# Nanobody design review: ABM domain-containing protein

Target, an ABM domain-containing protein: MVARLWHGVTLTAVADAYLAFLRERAVADYRATPGNLAVHILRRDEGRLSHFITLTHWQSRQAIEAFAGADITRAKYYPEDAGFLLEYEPTVQHYEIEAYPIADP

Starting nanobody, numbered sequentially along the chain: QLQLQESGPGLVKPSETLSLTCTVSGGSISSGGGLWGWIRQPPGKGLEWIGHINHWGNTDYEPSLENRVTISVDTSKNQFSLKLSSVTAADTAVYYCARFSLLRKTFHRGQGTLVTVSS

Computed backbone of the complex, before any changes:
């Protein structure tokens, strides 16, 4: 099980609109991709800047290829991102997931 | 290796426009998600952030300067620029162009160029 983590920054003034765009386009695309297991959008406002992290869970690195293409370390962008993003990571980090679910005693 | 070089007039008259260009070599403005911009250091004072621009043309400026500042990018020349209008003696400083990372909270600057505002 693989986590895919991407980080980008907007002005806070457009952060609500960016979140709405992510909800409408990016989340739908993630969830439609076979092998996607979870989608989390994390947001932290820091004065005039808003940090966004997309944290997605996948069955495998091969499953991510259907979303991101053959080089999964490259970030996937939409045309609309040019209207929102100030800075972004052009490469994406992937982590093996070791899960420790809380068991019901 | 990324190199940034400032160019432009070292002397500007009060009320005129300060104009500087940064030429980038050893890297490409258009190739990544980075920020390109300007800082300055007035005599005897600390560094002051002026603003930055990404390769799509999105800007963010220091609020106290925002009405006087324009930062532009020309990706075909691998250059970006500063225009600061209506200058006064308070705008006398060493001006640095830089590549910024908000994600890393770092910057990489050029050598700097002194701009003096004087009659």
């Amino acid at each position: 099980m693989v986590a895919r983590l991407w980080h980008g920054v907007t002005l806070t003034a457009v952060a609500d609109a960016y979140l709405a765009f992510l909800r409408e386009r990016a989340v739908a695309d993630y969830r439609a991709t076979p092998g996607n297991l979870a989608v989390h959008i994390l947001r932290r406002d820091e004065g005039r800047l808003s940090h966004f992290i997309t944290l997605t869970h996948w069955q495998s690195r091969q499953a991510i290829e259907a979303f991101a293409g053959a080089d999964i370390t490259r970030a996937k962008y939409y045309p609309e991102d040019a209207g929102f993003l100030l800075e972004y990571e052009p490469t994406v980090q992937h982590y093996e997931i070791e899960a420790y679910p809380i068991a019901d005693p | 290796q990324l190199q940034l070089q400032e160019s432009g007039p070292g002397l500007v008259k009060p009320s005129e426009t300060l104009s500087l260009t940064c030429t980038v070599s050893g890297g490409s403005i258009s190739s990544g998600g980075g920020l390109w911009g300007w800082i300055r250091q007035p005599p005897g004072k600390g560094l002051e952030w002026i603003g930055h621009i990404n390769h799509w043309g999105n800007t963010d400026y220091e609020p106290s300067l925002e009405n006087r500042v324009t930062i532009s990018v020309d990706t075909s020349k691998n250059q970006f620029s500063l225009k600061l209008s209506s200058v006064t003696a308070a705008d006398t400083a060493v001006y640095y162009c830089a590549r910024f990372s908000l994600l890393r909270k770092t910057f990489h600057r050029g050598q700097g160029t002194l701009v003096t505002v004087s009659s």

All structures and binding outcomes here are computed, and none is measured.

## Trial 1: Ser101Asp

Once Ser101Asp is introduced, the predicted interaction between binder and target weakens sharply. In the starting design, Ser101 of the binder's CDR3 loop hydrogen-bonds to target Glu87. The variant cannot be placed reliably on the target, so its contacts are unknown, but repulsion between two neighbouring carboxylates is a plausible cause.

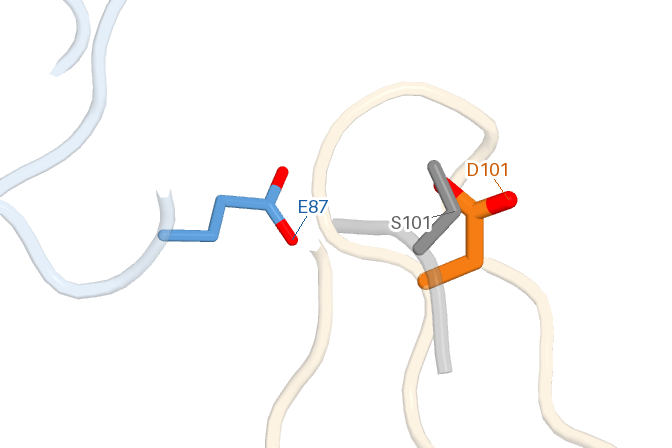
Ser101Asp beside target Glu87, with the old side chain in gray, the new one in orange and the target in blue. Only one of the repeated predictions is pictured each time, with dashes for its possible hydrogen bonds; only those that persist from model to model count as bonds in the text.

## Trial 2: Leu102Gly

For predicted binding, Leu102Gly is highly detrimental. Leu102 in CDR3 rests against target Val9 and Leu49, while its backbone hydrogen-bonds to target Glu87. With glycine, no dependable complex emerges. Removing the side chain probably costs hydrophobic contact and loosens the loop that presents the backbone bond.

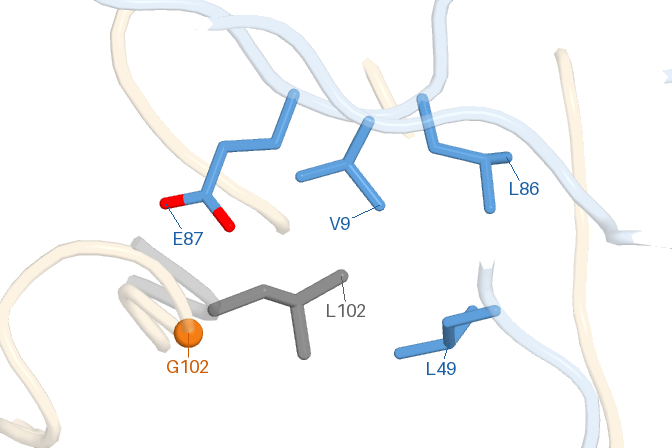
Leu102Gly with target Val9, Leu49, Leu86 and Glu87.

## Trial 3: Leu103His

With Leu103His applied, binding is predicted to be reduced. Leu103 in CDR3 spans target His7 and Val9 on a strand and Glu87, Tyr88 and Glu89 on a loop. Histidine keeps only the His7 contact and the backbone bond to Glu87. Binder His55 and Leu102 gain contacts with target Tyr88 and Glu87, respectively, but the flat, polar ring seems a poorer fit than leucine.

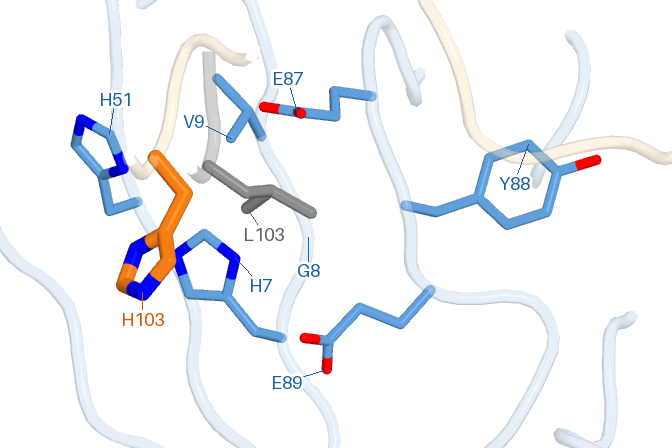
Leu103His among target His7, Val9, Glu87, Tyr88 and Glu89.

## Trial 4: Trp56Leu, Phe100Thr and Leu103Tyr

Bearing Trp56Leu, Phe100Thr and Leu103Tyr, the binder is expected to bind less strongly. Trp56 in CDR2 covers target Asp81, Ala82, Leu85 and Tyr88, whereas leucine reaches only Tyr88. In CDR3, position 100 loses a faint contact with target Glu87, and Tyr103 keeps its backbone bond but lies against only target His7 and Glu89. Binder Leu35 also loses its contacts, and binder Asn54 its bond to the target's Leu85 backbone. No single edit can be blamed.

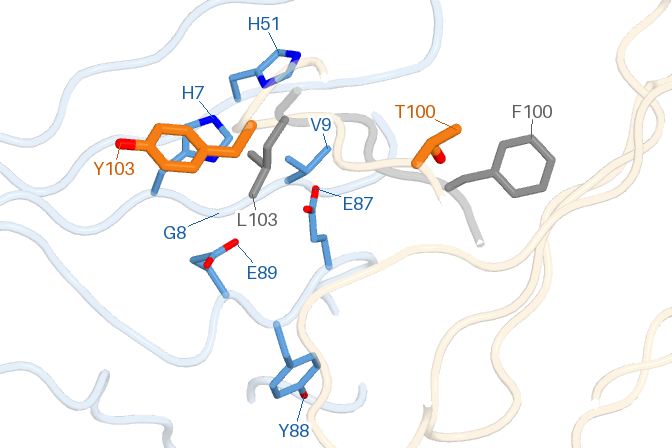
Leu103Tyr and Phe100Thr with target His7, Val9, Glu87 and Glu89.

## Trial 5: Ser101Met

When it comes to Ser101Met, predicted binding gets worse. Methionine only grazes target Glu87, where serine makes a hydrogen bond. Losing that bond without a favorable replacement may explain the decline, despite added contact between binder His55 and target Tyr88.

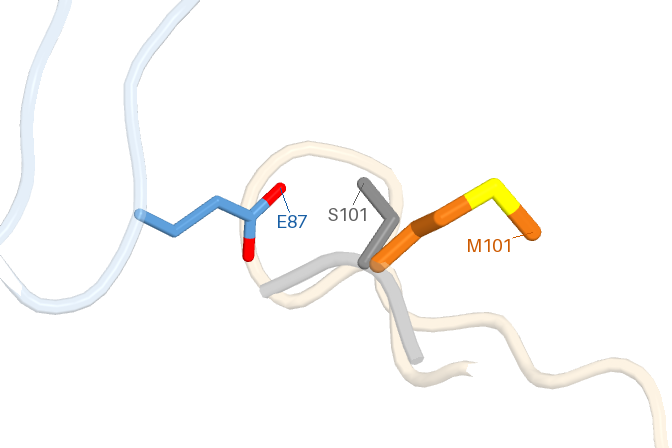
Ser101Met beside target Glu87.

## Trial 6: Trp56Asp, Asp60Leu and Leu103Ala

Swapped into the best design so far, Trp56Asp, Asp60Leu and Leu103Ala severely impair predicted binding. Before the edits, Asp60 in CDR2 touches target Leu11 and forms a salt bridge with target Arg48. The variant removes that charge and shrinks the binder's broadly contacting Trp56 and Leu103 side chains. Its placement is too uncertain to show which loss matters.

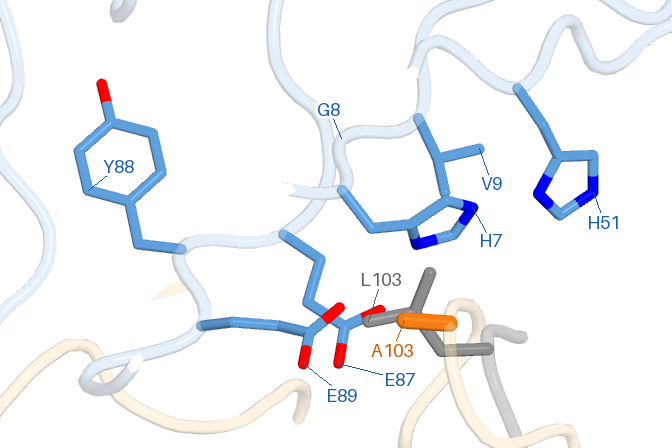
Leu103Ala among target His7, Val9, Glu87, Tyr88 and Glu89.

## Trial 7: Ser101Asn

Once Ser101Asn is introduced, the modelled interaction weakens. Asparagine can donate hydrogen bonds, yet here it merely brushes target Glu87 and does not reproduce serine's bond. Polarity alone appears insufficient, perhaps because the longer amide puts its donor in a different place.

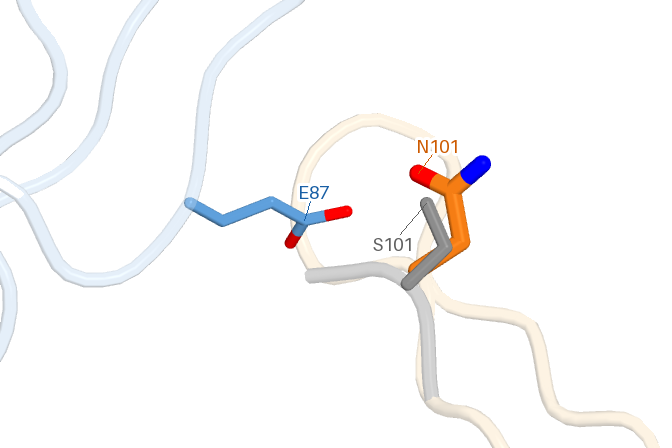
Ser101Asn beside target Glu87.

## Trial 8: Leu35Met

For predicted binding, Leu35Met is about neutral. Either side chain at this CDR1 position lies against target Leu86 and Glu87, as suits an exchange between similarly sized hydrophobic residues. Binder Leu102 gains contact with the same pair, while binder Gly33 loses its backbone bond to target Tyr88. The starting sequence remains the best design so far.

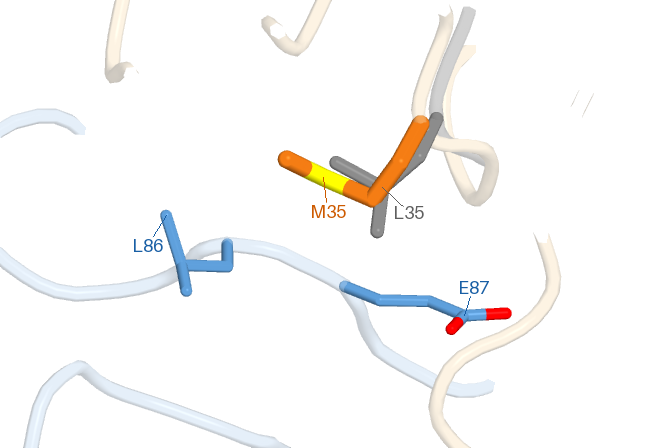
Leu35Met with target Leu86 and Glu87.

## Trial 9: Asp60Leu

With Asp60Leu applied, binding is predicted to be enhanced. Leucine gives up the salt bridge to target Arg48 but nestles against both that residue and target Leu11. Arg48 also gains a hydrogen bond from the backbone of binder Tyr61 and a contact with binder framework residue Pro63. An exposed salt bridge may be worth less than this nonpolar fit along the arginine's side chain. The edit is carried forward.

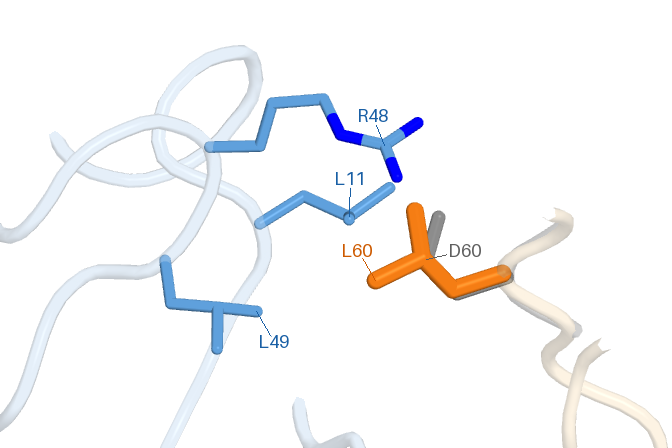
Asp60Leu with target Leu11, Arg48 and Leu49.

## Trial 10: Leu35Met and Asn58Ile

Bearing Leu35Met and Asn58Ile, the binder is expected to bind more strongly. Asn58 in CDR2 hydrogen-bonds to the target backbone at Ala82 and Leu85, whereas isoleucine leans on target Leu86. Binder Met35 also touches Leu86, but no longer target Glu87. The backbone bond to target Tyr88 moves from binder Gly33 to Gly32, and binder His55 loses its hydrogen bond to that tyrosine.

Better hydrophobic cover of Leu86 plausibly outweighs the lost bonds. The earlier neutral result for Leu35Met points toward Asn58Ile, but that edit is not tested alone. Both are carried forward.

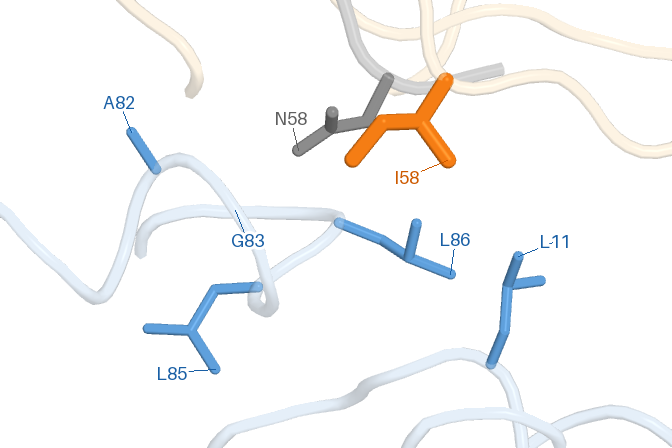
Asn58Ile with target Leu11, Ala82, Gly83, Leu85 and Leu86.

## Trial 11: Gly34Asn, Met35Leu and Trp56Phe

When it comes to Gly34Asn, Met35Leu and Trp56Phe together, predicted binding gets much worse. In the best design so far, Gly34 in CDR1 skims target Glu87, binder Met35 meets target Leu86, and binder Trp56 covers target Asp81, Ala82 and Tyr88. The variant has no trustworthy bound arrangement, so this trial cannot separate the edits.

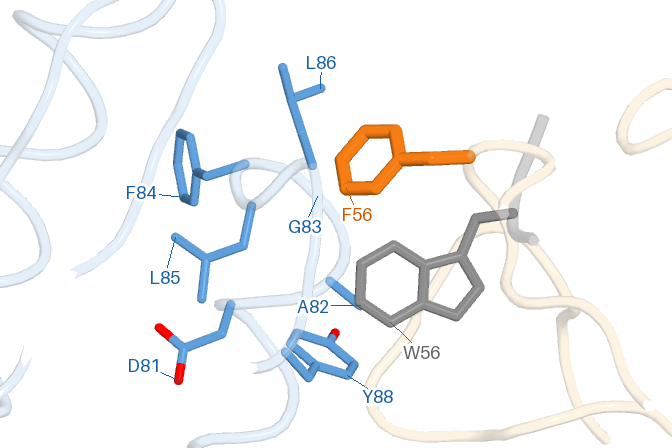
Trp56Phe with target Asp81, Ala82, Leu85 and Tyr88.

## Trial 12: Gly34His, Asn54Asp and Ile58Val

Swapped into the best design so far, Gly34His, Asn54Asp and Ile58Val greatly impair predicted binding, leaving no reliable complex. Asn54 in CDR2 hydrogen-bonds to the target backbone at Leu85 and Leu86, and aspartate lacks its amide donor. Histidine adds bulk near target Glu87, while valine shortens a side chain that meets target Leu86. Any of these could contribute.

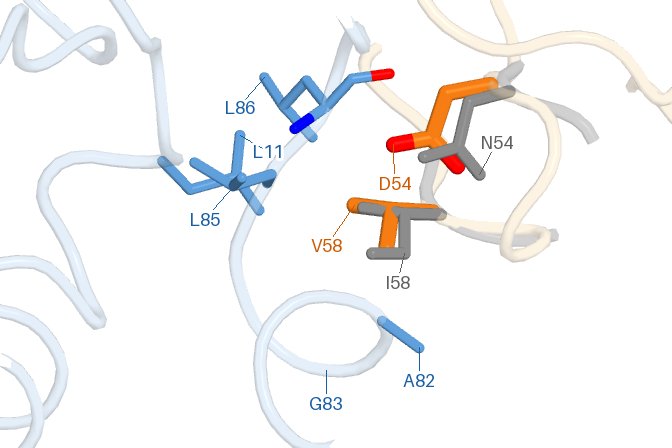
Ile58Val and Asn54Asp, with the variant laid onto the earlier design's pose, near target Leu11, Ala82, Gly83, Leu85 and Leu86.

## Trial 13: Leu103His

Once Leu103His is introduced into the best design so far, the predicted interaction weakens. Leucine here touches target His7, Gly8, Val9, Glu87 and Glu89. Histidine keeps all but Val9 and adds hydrogen bonds to His7 and the Glu87 backbone. Meanwhile, binder Leu102 loses target Leu49 and binder Trp56 loses target Asp81. Both histidine trials forfeit Val9, suggesting that nonpolar contact matters more here than extra hydrogen bonds.

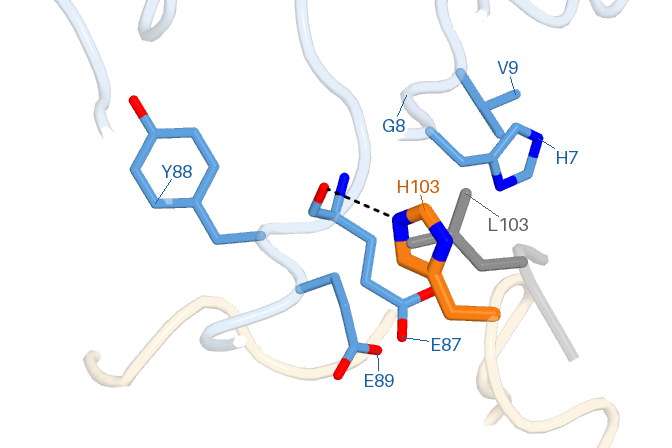
Leu103His with target His7, Gly8, Val9, Glu87 and Glu89.

## Trial 14: Gly34Asn

For predicted binding, Gly34Asn is highly detrimental. Binder Gly34 hardly meets target Glu87, yet its replacement leaves the binder without a credible position on the target. Contacts do not explain this. Glycine may permit a backbone shape or close approach that larger residues prevent. This edit alone could account for trial 11, and it casts suspicion on Gly34His in trial 12.

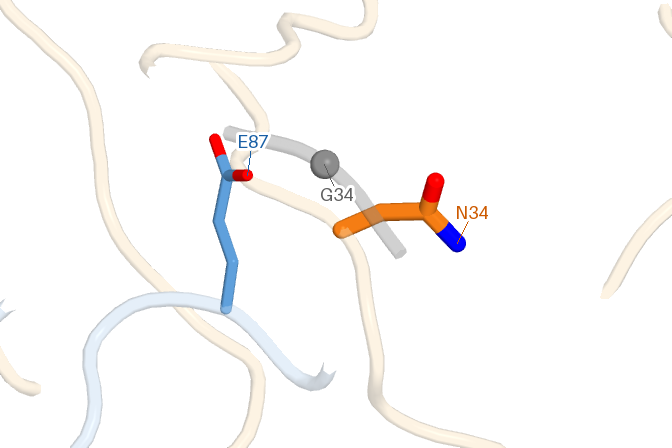
Gly34Asn beside target Glu87.

## Trial 15: Leu102Ile

With Leu102Ile applied, binding is predicted to be reduced. Isoleucine retains target Val9 and Leu49 and the backbone bond to target Glu87, but loses target Leu86. The backbone bond between binder Gly32 and target Tyr88 also disappears, although binder His55 and Leu103 now touch that tyrosine. Branching closer to the backbone seems to suit this hydrophobic patch less well.

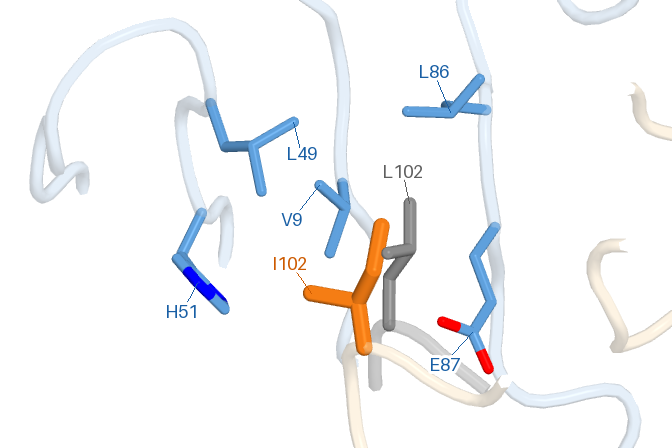
Leu102Ile with target Val9, Leu49, His51, Leu86 and Glu87.

## Trial 16: Trp56Glu

Bearing Trp56Glu, the binder is expected to bind more strongly. Tryptophan covers target Asp81, Ala82 and Tyr88, while glutamate only just reaches Ala82. Binder His55 gains contact with target Tyr88 and binder Leu60 with target Leu49, but binder Asn54 loses its bond to target Leu85. The glutamate's own contacts do not explain the gain, though shedding the large ring may let its neighbours settle. The edit is carried forward.

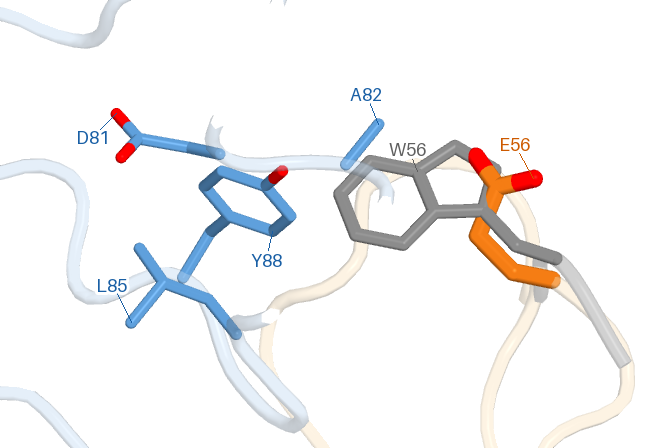
Trp56Glu with target Asp81, Ala82, Leu85 and Tyr88.

## Trial 17: Leu103Ser

When it comes to Leu103Ser, predicted binding gets much worse. Serine retains only a glancing contact with target Glu87, losing the backbone bond and the contacts with target His7, Gly8, Val9 and Glu89. Farther away, binder Ile58, Leu60 and Pro63 lose target Leu11, Leu49 and Arg48, respectively. Leucine's bulk apparently helps seat the whole binder.

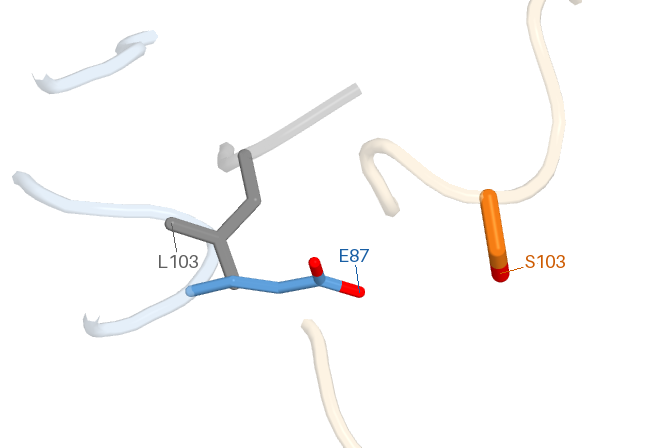
Leu103Ser beside target Glu87, with the old binder laid onto the new pose.

## Trial 18: Thr59Ser, Ser101Arg and Phe107Leu

Swapped into the best design so far, Thr59Ser, Ser101Arg and Phe107Leu boost predicted binding. Ser59 in CDR2 brushes target Leu11, where threonine has no lasting contact, and position 107 in CDR3 makes no consistent contact either way. Arg101 loses serine's hydrogen bond and only grazes target Glu87. Elsewhere, binder Met35 regains Glu87, binder Asn54 recovers its bond to target Leu85, and binder Ile58 reaches target Gly83, while binder Leu60 and Leu103 lose target Leu49 and Glu89, respectively.

A positive charge near Glu87 may compensate in a way that aspartate, methionine and asparagine cannot, but no salt bridge appears and no edit is isolated. All three are carried forward.

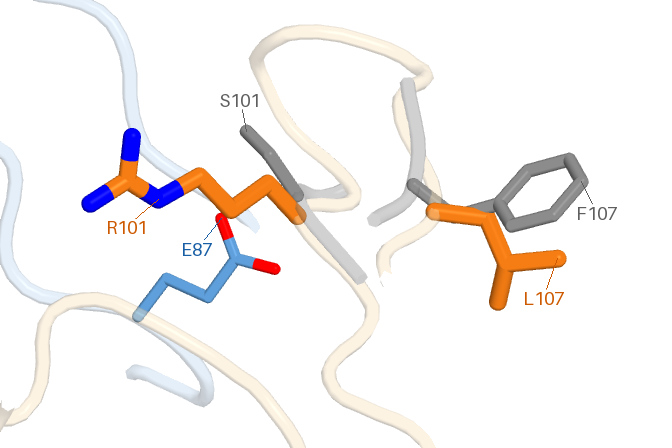
Ser101Arg and Phe107Leu with target Glu87.

## The resulting design

The best design overall carries Leu35Met, Trp56Glu, Asn58Ile, Thr59Ser, Asp60Leu, Ser101Arg and Phe107Leu. Its predicted binding is far better than that of the starting nanobody, and its interface is modelled with confidence.

Final sequence: QLQLQESGPGLVKPSETLSLTCTVSGGSISSGGGMWGWIRQPPGKGLEWIGHINHEGISLYEPSLENRVTISVDTSKNQFSLKLSSVTAADTAVYYCARFRLLRKTLHRGQGTLVTVSS

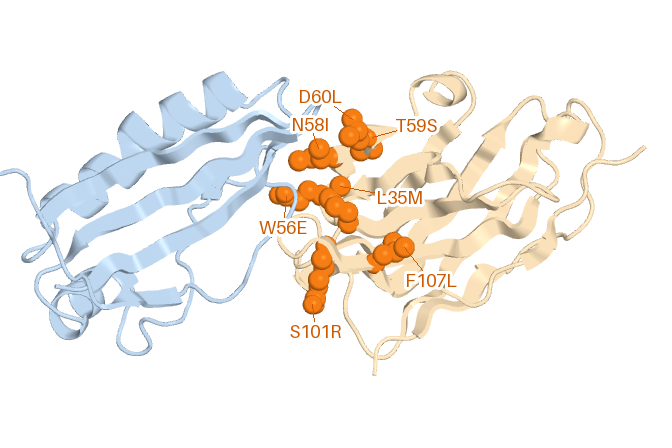
The whole final complex, with the target in pale blue, the binder in pale orange and side chains that differ from the start as orange spheres.

## What this target wants from a binder

The predictions favor leucine at binder positions 102 and 103. Together they cover target His7, Gly8, Val9, Leu49 and Leu86, and both backbones hydrogen-bond to target Glu87. Beside them, binder Arg104 forms a salt bridge with target Glu89, though no trial tests its importance.

The favored design extends this nonpolar surface with binder Met35 and Ile58 around target Leu86, and binder Leu60 against target Leu11 and Arg48. It keeps binder Asn54 bonded to the target backbone and glycine at binder position 34. At binder position 56, glutamate is preferred to tryptophan despite making less contact. Binder position 101 does well with serine, or with arginine alongside Thr59Ser and Phe107Leu.

The predictions argue against shrinking either CDR3 leucine, placing isoleucine at 102 or a polar ring at 103, enlarging Gly34, and putting methionine, asparagine or especially aspartate at 101. Extra hydrogen bonds and salt bridges are a poor guide here when they come at the expense of nonpolar fit.